# Mutating an antibody Fv against a bacterial FeoA-like protein

The binder covers a surface of β-strands and adjoining loops on a bacterial ferrous iron transporter FeoA-like domain-containing protein, where exposed aliphatic side chains lie beside positively charged ones. All structures and binding outcomes here are computed predictions, with no experiments behind them.

Target sequence: MKRGLLPLTMVVPGKEVILVSITGGRGLRVRLTDMGLSEGMKLKVIHSHRRGPCIILVGGTRLILGYGMAQKILVRETITSGEDQQ

Starting Fv: VH: EVQLVESGGGLVQPGGSLRLSCAASGFTFSSVSMNWVRQAPGKGLEWVSWIYYDGSDKYYADSVKGRFTISRDNAKNSLSLQMNSLRDEDTAVYYCARELFERIYSFIDVWGQGTTVTVSS VL: DIQMTQSPSSVSASVGDRVTITCRASQGILKFLAWYQQKPGKAPKFLIYAASRLQSGVPSRFSGSGSGTDFTLTISSLQPEDFATYYCLQTLSFPYTFGGGTKVEIK

Backbone model:
Amino acid sequence: MKRGLLPLTMVVPGKEVILVSITGGRGLRVRLTDMGLSEGMKLKVIHSHRRGPCIILVGGTRLILGYGMAQKILVRETITSGEDQQ
Amino acid sequence: EVQLVESGGGLVQPGGSLRLSCAASGFTFSSVSMNWVRQAPGKGLEWVSWIYYDGSDKYYADSVKGRFTISRDNAKNSLSLQMNSLRDEDTAVYYCARELFERIYSFIDVWGQGTTVTVSS
Amino acid sequence: DIQMTQSPSSVSASVGDRVTITCRASQGILKFLAWYQQKPGKAPKFLIYAASRLQSGVPSRFSGSGSGTDFTLTISSLQPEDFATYYCLQTLSFPYTFGGGTKVEIK
């Protein structure tokens, strides 16, 4: 996957993703950064339902993100060997 | 009824290996995460390892990291713990434990009866 | 790692007494705290999740409270069958960690 970006809320549970950007206002960016989220981090989505909370693992810690917060986190899915063929 | 039945415990010498198994029934095994928890004689509970419902992620206590491997076979409804390079301090009752998710919280809700591992010269 | 400090380590009490057991987390765990009861020779029994939510079938004399770092399990009127060791468990962050346990003895 080259540059497919999607909101965290659209990631299928079980997928590993890389955090690309946090959109929204400065208050939200500061809050997410204080929770330990920053650009370039790998994270795993362990629970996500549309319009419900999104639960992610970051370095072995669960973070609980409300739907609105999770919508403003853009990620890319990590690519398996099939598409990247090295 | 929900059941977890551990097996594979026994007496083993230091440096030896042992494989524990846990047979699950009465629930959809492939939809829940699983844990191993141990208890040394006369001591408290110590978490050992966790595995995600599809097996794609695993975590270990520092005391066992690099020596123990958790795995699951969702087609057979079984959880396993491969224990290598065993030490005296690994002597314990080992429990297989189911993890549930309610609202936003994960927690252990069902425990097996335990299987005893004794590491002794 | 998150350390769970459980106190007291033991308590002797009479039937009908109110017993309070505490767990303190070394850092905030929200309400990712569960309580377990264990009788000698038996597997632990699940009592409470999310700090305060009782499992079905647990007697109403058991209650839990707290959020963040300070948590309490209370038995409002101790019964003979409540003789056991009680453990808290945090599940916010790996490694999961138990408290050291509180042994409750009935006089």

Binder residues carry H: for the heavy chain or L: for the light chain, and residues without a prefix belong to the target. Numbering runs sequentially along each chain and follows no antibody scheme.

In the starting model, CDR-H2 lies across Gly14, Lys44, Ile46, Leu57 and Gly60, while CDR-H3 covers His47, Pro53, Ile55 and Ile64. CDR-L3 runs alongside Gly60, Thr61 and Arg62, pairing backbone to backbone. Arg62 also forms a salt bridge with H:Glu99, hydrogen-bonds to L:Tyr96 and rests against L:Phe32. Each round mutates the running best, which at first is this starting design.

## Round 1: H:Tyr53→His, H:Ser106→Arg and L:Leu92→Asp

H:Tyr53 in CDR-H2 only grazes Pro13, and H:Ser106 in CDR-H3 is just within reach of Arg62. L:Leu92 in CDR-L3 hydrogen-bonds to the Arg62 backbone through its own. Changing them to histidine, arginine and aspartate, respectively, greatly weakens the predicted interaction, and the starting design stays.

The variant cannot be placed reliably on the target, so its contacts are unknown. A new arginine beside Arg62 could cause crowding and repulsion, but this round cannot separate the mutations.

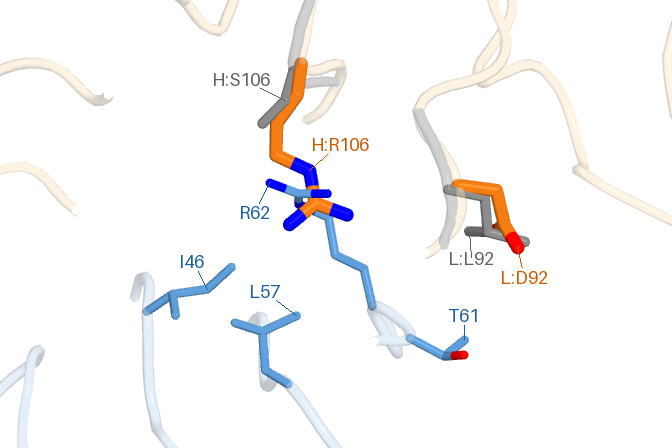
L:Leu92→Asp and H:Ser106→Arg overlaid on the earlier pose, with old side chains in gray, new ones in orange, and target Ile46, Leu57, Thr61 and Arg62 in blue. Only one of the repeated predictions is pictured each time, with dashes for its possible hydrogen bonds; the text goes by what most predictions agree on, which may be fewer bonds.

## Round 2: H:Ser106→Lys

H:Ser106, with its glancing contact to Arg62, now changes alone to lysine. The variant is predicted to associate with the target far less readily than the running best and is dropped.

No trustworthy pose emerges. A long, positive side chain probably fits poorly beside Arg62 and may compete with it for H:Glu99. This also makes the arginine at this position a plausible contributor to the loss in round 1.

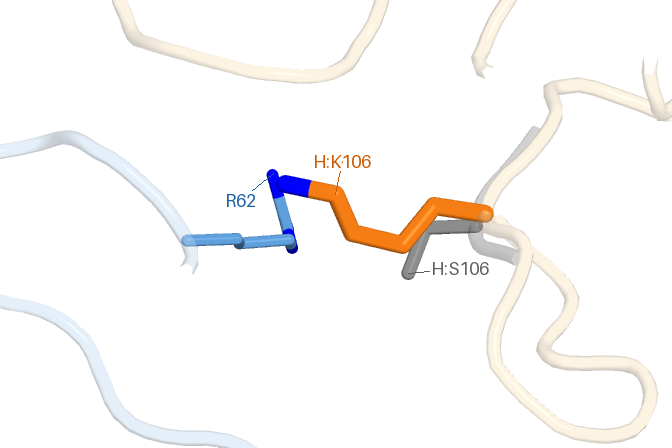
H:Ser106→Lys overlaid on the earlier pose, beside target Arg62.

## Round 3: H:Ile104→Leu

H:Ile104 in CDR-H3 rests on Pro53 and Ile64, and leucine keeps its size while moving the branch point outward. Next to the running best, this variant is predicted to bind better, and it is carried forward.

The leucine touches Pro53 and Ile55, while neighbouring H:Tyr105 takes up the contact with Ile64. L:Ser93 also gains a hydrogen bond to the Gly60 backbone. The altered branching seems to let the loop cover more of the hydrophobic patch.

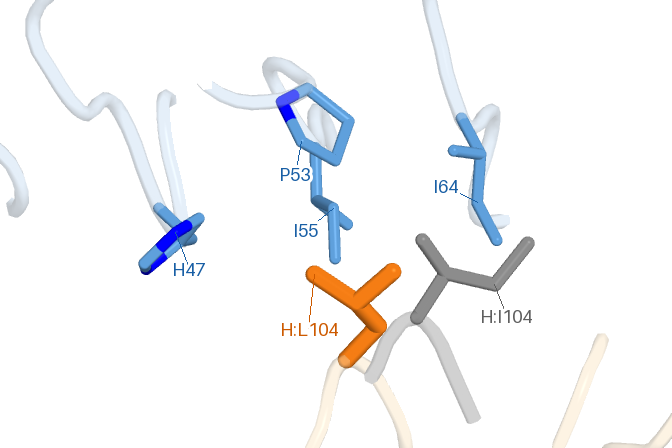
H:Ile104→Leu with target His47, Pro53, Ile55 and Ile64.

## Round 4: L:Leu92→Gln

L:Leu92 pairs with the Arg62 backbone and by now also leans against that residue. With glutamine here, the modelled binder engages the target more strongly and becomes the running best.

The glutamine keeps the backbone pairing, lies against Thr61 and Arg62, and adds a hydrogen bond to the Arg62 backbone. L:Ser93 loses its bond to Gly60 and its packing against Thr61. An amide can satisfy exposed backbone groups as leucine cannot, which likely outweighs those losses.

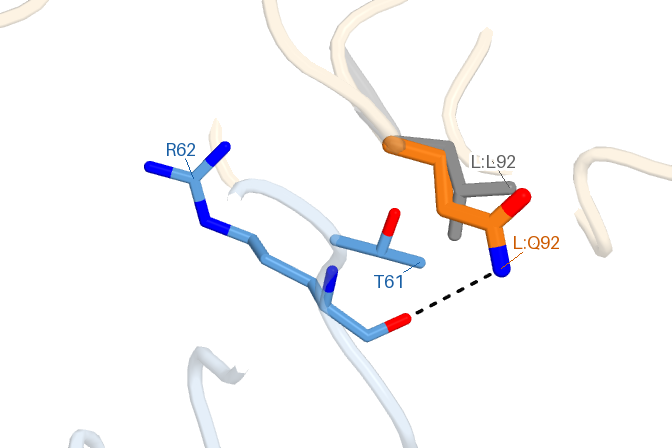
L:Leu92→Gln with target Thr61 and Arg62.

## Round 5: H:Trp50→Val

In the running best, H:Trp50 of CDR-H2 only brushes Leu57 and Arg62. The sequence with valine in its place is predicted to bind more loosely, so tryptophan stays.

Valine makes no lasting contact with the target. H:Tyr59 loses its hydrogen bond to the Gly60 backbone, although L:Ser93 settles against Thr61 again. The large indole may brace the surrounding loops, a role that its light target contact would not reveal.

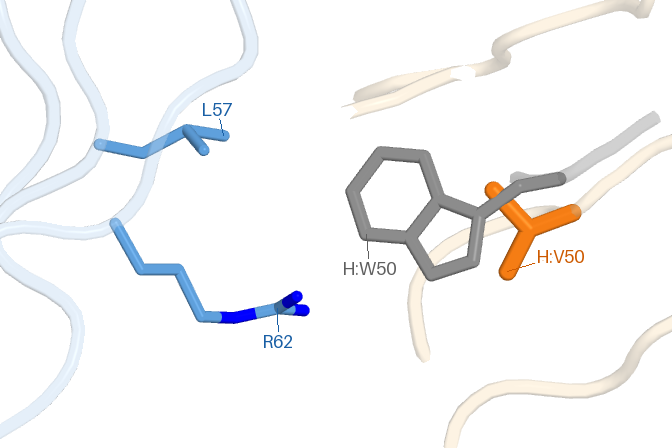
H:Trp50→Val with target Leu57 and Arg62.

## Round 6: H:Ser106→Glu

At this stage H:Ser106 sits against Arg62 and hydrogen-bonds to it. With glutamate here, affinity is expected to decrease, and the mutation is not kept.

The glutamate does form a salt bridge with Arg62, and H:Tyr59, L:Ser93 and L:Phe94 gain packing. Within CDR-H3, however, H:Phe101 loses Ile46 and H:Leu104 loses Ile55. Fitting a longer side chain apparently disturbs the loop's hydrophobic contacts. Since lysine also fares poorly, length may matter here as well as charge.

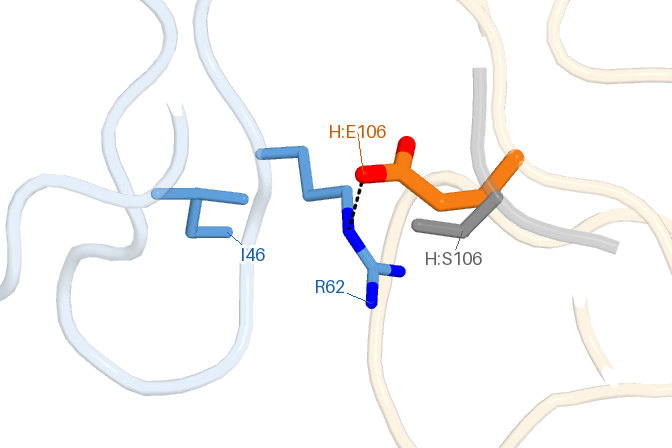
H:Ser106→Glu with target Ile46 and Arg62.

## Round 7: H:Asp57→Tyr

H:Asp57 in CDR-H2 lies against Lys44. Replacing it with tyrosine weakens the computed interaction, and the running best stands.

The tyrosine touches Lys44 and Leu57 and hydrogen-bonds to Glu16, while H:Tyr59 and L:Phe94 add packing. Against that, the hydrogen bonds from H:Tyr59 to Gly60 and from H:Ser106 to Arg62 disappear, as does the contact of H:Phe101 with Ile46. These losses, along with the removal of a negative charge near Lys44, probably cost more than the ring provides.

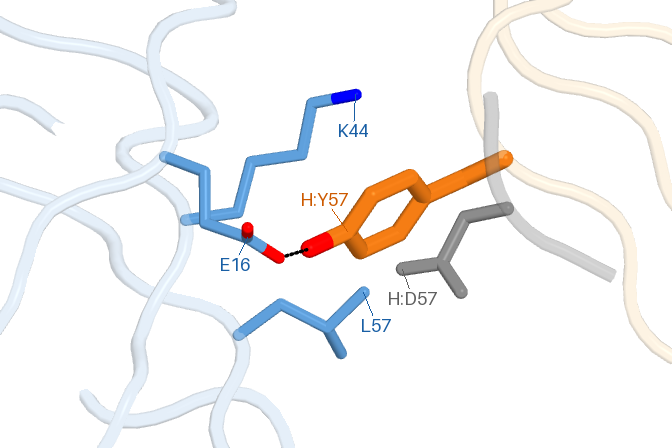
H:Asp57→Tyr with target Glu16, Lys44 and Leu57.

## Round 8: L:Tyr96→Asp

L:Tyr96 in CDR-L3 both flanks Arg62 and hydrogen-bonds to it. The aspartate variant is predicted to associate less readily than the running best and is set aside.

Aspartate makes a salt bridge with Arg62, and CDR-H2 gains contacts through H:Trp50 and H:Tyr52. Yet the ring's packing is gone, as is that of L:Gln92 on Arg62 and L:Leu30 on Ile64. With H:Glu99 already pairing with the arginine, another carboxylate may not repay the cost of shedding its water and removing an aromatic wall.

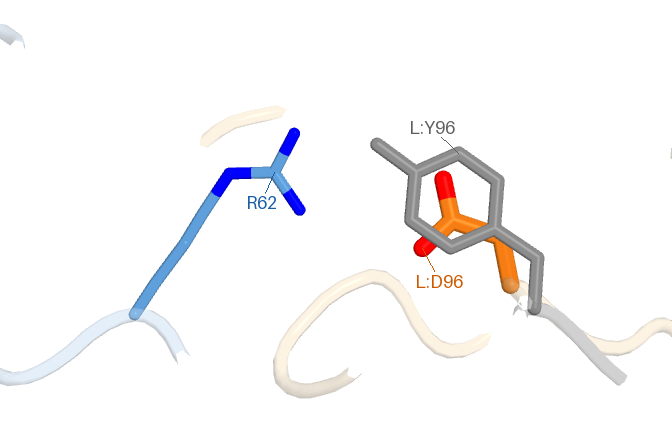
L:Tyr96→Asp with target Arg62.

## Round 9: H:Phe101→Val, H:Tyr105→Met and L:Phe94→Arg

In CDR-H3, H:Phe101 covers Ile46, His47 and Ile55, and H:Tyr105 touches Ile64. L:Phe94 in CDR-L3 lies over Leu57 and Gly60 and pairs with the Gly60 backbone. With valine, methionine and arginine in their respective places, predicted binding is far worse than for the running best, and none is kept.

The complex is too uncertain for its contacts to be read. Removing these rings and putting a charge beside Leu57 could both hurt, but no single mutation can be blamed.

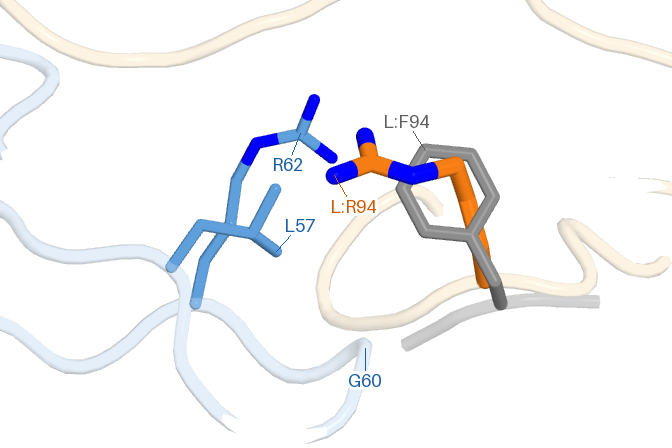
L:Phe94→Arg overlaid on the earlier pose, with target Leu57, Gly60 and Arg62.

## Round 10: L:Thr91→Arg

L:Thr91 in CDR-L3 hydrogen-bonds to Arg62 through its backbone. The arginine variant is computed to engage the target much less strongly, so threonine remains.

There is no dependable pose to inspect. The likely problem is a bulky, positive side chain at the very spot where the binder receives the target's own arginine.

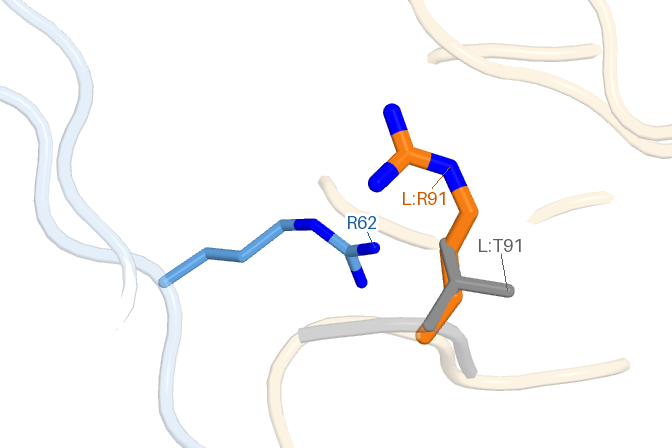
L:Thr91→Arg overlaid on the earlier pose, beside target Arg62.

## Round 11: H:Tyr53→Trp, H:Glu99→Gln and H:Ser106→Gln

H:Tyr53 now skims Gly14, H:Glu99 in CDR-H3 supplies the salt bridge to Arg62, and H:Ser106 touches and hydrogen-bonds to the same arginine. The sequence with tryptophan at the first position and glutamine at the others is predicted to bind far more loosely and is discarded.

The model settles on no convincing arrangement. Neutralizing the partner of Arg62 is a reasonable suspect, though the added bulk at H:53 or H:106 could also contribute.

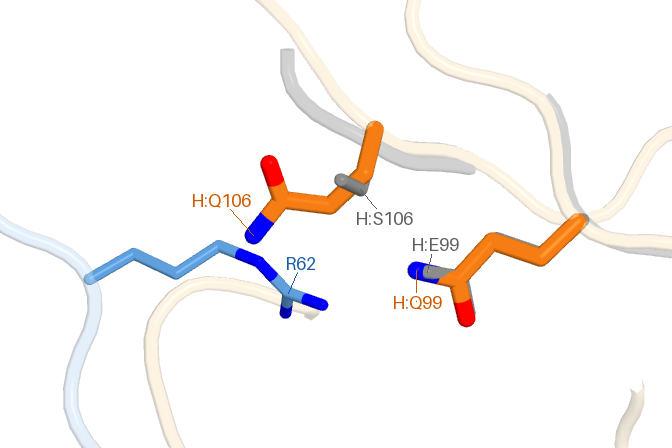
H:Ser106→Gln and H:Glu99→Gln overlaid on the earlier pose, beside target Arg62.

## Round 12: H:Tyr52→Trp

H:Tyr52 in CDR-H2 rests on Lys44 and Ile46. With tryptophan here, affinity is expected to stay about level, and the running best keeps its tyrosine.

Tryptophan touches the same residues. L:Ser93 gains packing on Thr61, while H:Tyr59 loses its bond to the Gly60 backbone. Either ring seems sufficient to cover this spot.

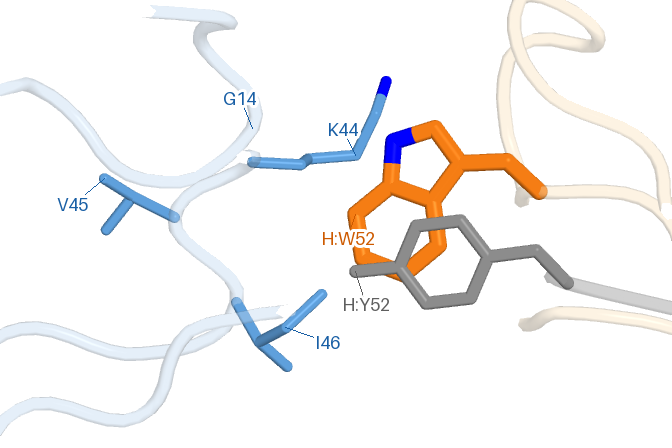
H:Tyr52→Trp with target Gly14, Lys44, Val45 and Ile46.

## Round 13: H:Phe101→Glu

H:Phe101 spans Ile46, His47 and Ile55. Exchanging it for glutamate leaves the predicted interaction roughly unchanged, and the mutation is not adopted.

Glutamate retains only the contact with His47. The contacts do not explain why losing both isoleucines costs so little, though the position may be exposed enough to accept a charge.

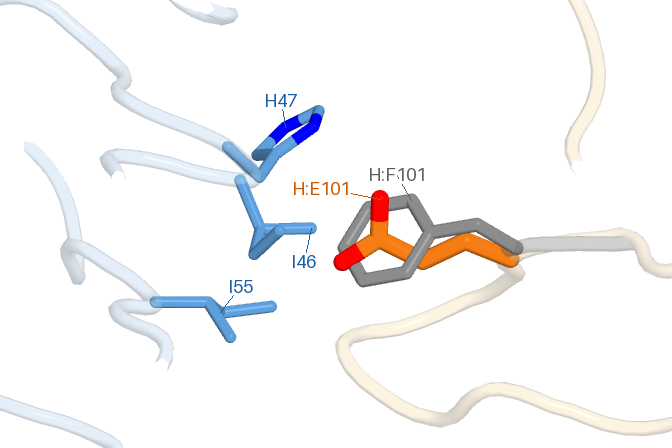
H:Phe101→Glu with target Ile46, His47 and Ile55.

## Round 14: L:Thr91→Gly

L:Thr91, whose backbone bonds to Arg62, loses its side chain altogether. The glycine variant is predicted to associate about as readily as the running best, which stays in place.

The backbone hydrogen bond survives, although the one from H:Ser106 to Arg62 is lost. Together with round 10, this suggests that the position works through its main chain and cannot accommodate a large cation.

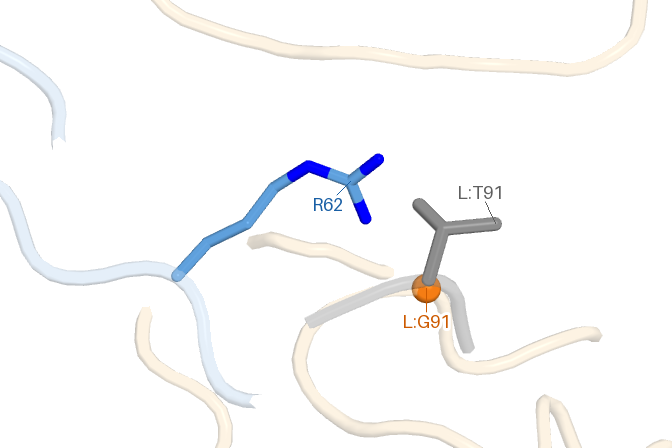
L:Thr91→Gly with target Arg62.

## Round 15: H:Phe101→Met, H:Ser106→Asn and L:Phe94→Met

H:Phe101 contacts Ile46, His47 and Ile55, H:Ser106 hydrogen-bonds to Arg62, and L:Phe94 covers Leu57 and Gly60. Both phenylalanines become methionine, and the serine becomes asparagine. Next to the running best, the variant is predicted to bind better, and all three mutations are kept.

H:Met101 holds His47 and Ile55, and H:Asn106 lies against Arg62 without the hydrogen bond. L:Met94 keeps Leu57 and the backbone pairing with Gly60. Packing appears between H:Trp50 and Leu57, H:Tyr59 and Gly59, and L:Ser93 and Thr61. It is lost between L:Leu30 and Ile64, L:Gln92 and Thr61, and L:Tyr96 and Arg62. Flexible methionines may let neighbouring residues settle closer, but the gain can only be assigned to the set.

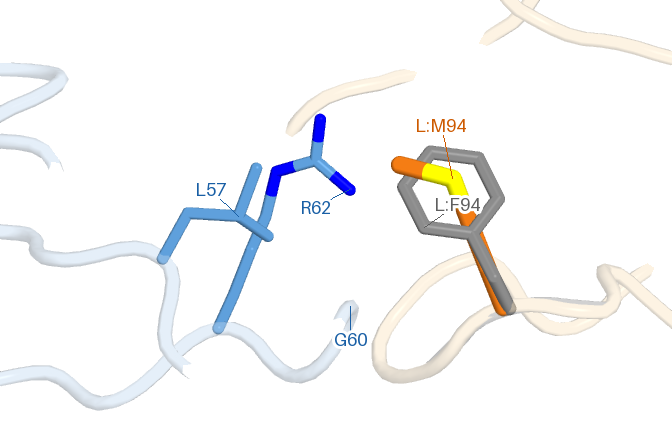
L:Phe94→Met with target Leu57, Gly60 and Arg62.

## The resulting design

The round 15 variant is the best overall, carrying H:Phe101→Met, H:Ile104→Leu, H:Ser106→Asn, L:Leu92→Gln and L:Phe94→Met. Its predicted binding is far better than that of the starting design, and its interface is modelled with confidence.

Final Fv: VH: EVQLVESGGGLVQPGGSLRLSCAASGFTFSSVSMNWVRQAPGKGLEWVSWIYYDGSDKYYADSVKGRFTISRDNAKNSLSLQMNSLRDEDTAVYYCARELMERLYNFIDVWGQGTTVTVSS VL: DIQMTQSPSSVSASVGDRVTITCRASQGILKFLAWYQQKPGKAPKFLIYAASRLQSGVPSRFSGSGSGTDFTLTISSLQPEDFATYYCLQTQSMPYTFGGGTKVEIK

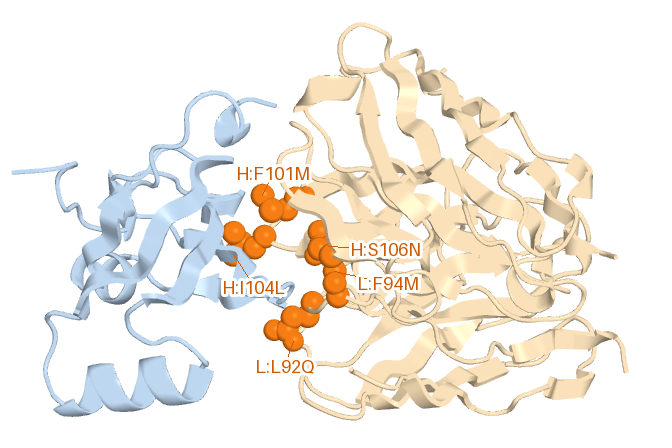
The whole final complex, with the target in pale blue, the binder in pale orange and the side chains that differ from the start as orange spheres.

## What this target wants from a binder

The predictions favor a snug site for Arg62, with an acid at H:99, aromatic rings at L:32 and L:96, and compact, neutral residues at H:106 and L:91. Along Gly60 to Arg62, they favor backbone pairing through L:92 and L:94, reinforced by glutamine at L:92.

On the hydrophobic patch of Pro53, Ile55 and Ile64, leucine is preferred to isoleucine at H:104, with H:Tyr105 alongside. H:101 is more permissive. Leu57 is best covered by nonpolar side chains, namely H:Trp50 and methionine or phenylalanine at L:94. Near Lys44, the models favor aspartate over tyrosine at H:57 and accept tyrosine or tryptophan at H:52.

The predictions argue against positive charges beside Arg62, long side chains at H:106, and trading the ring at H:50 or L:96 for a small residue. They also caution against adding a salt bridge at the expense of existing packing, since both new acids that pair with Arg62 lower the predicted affinity.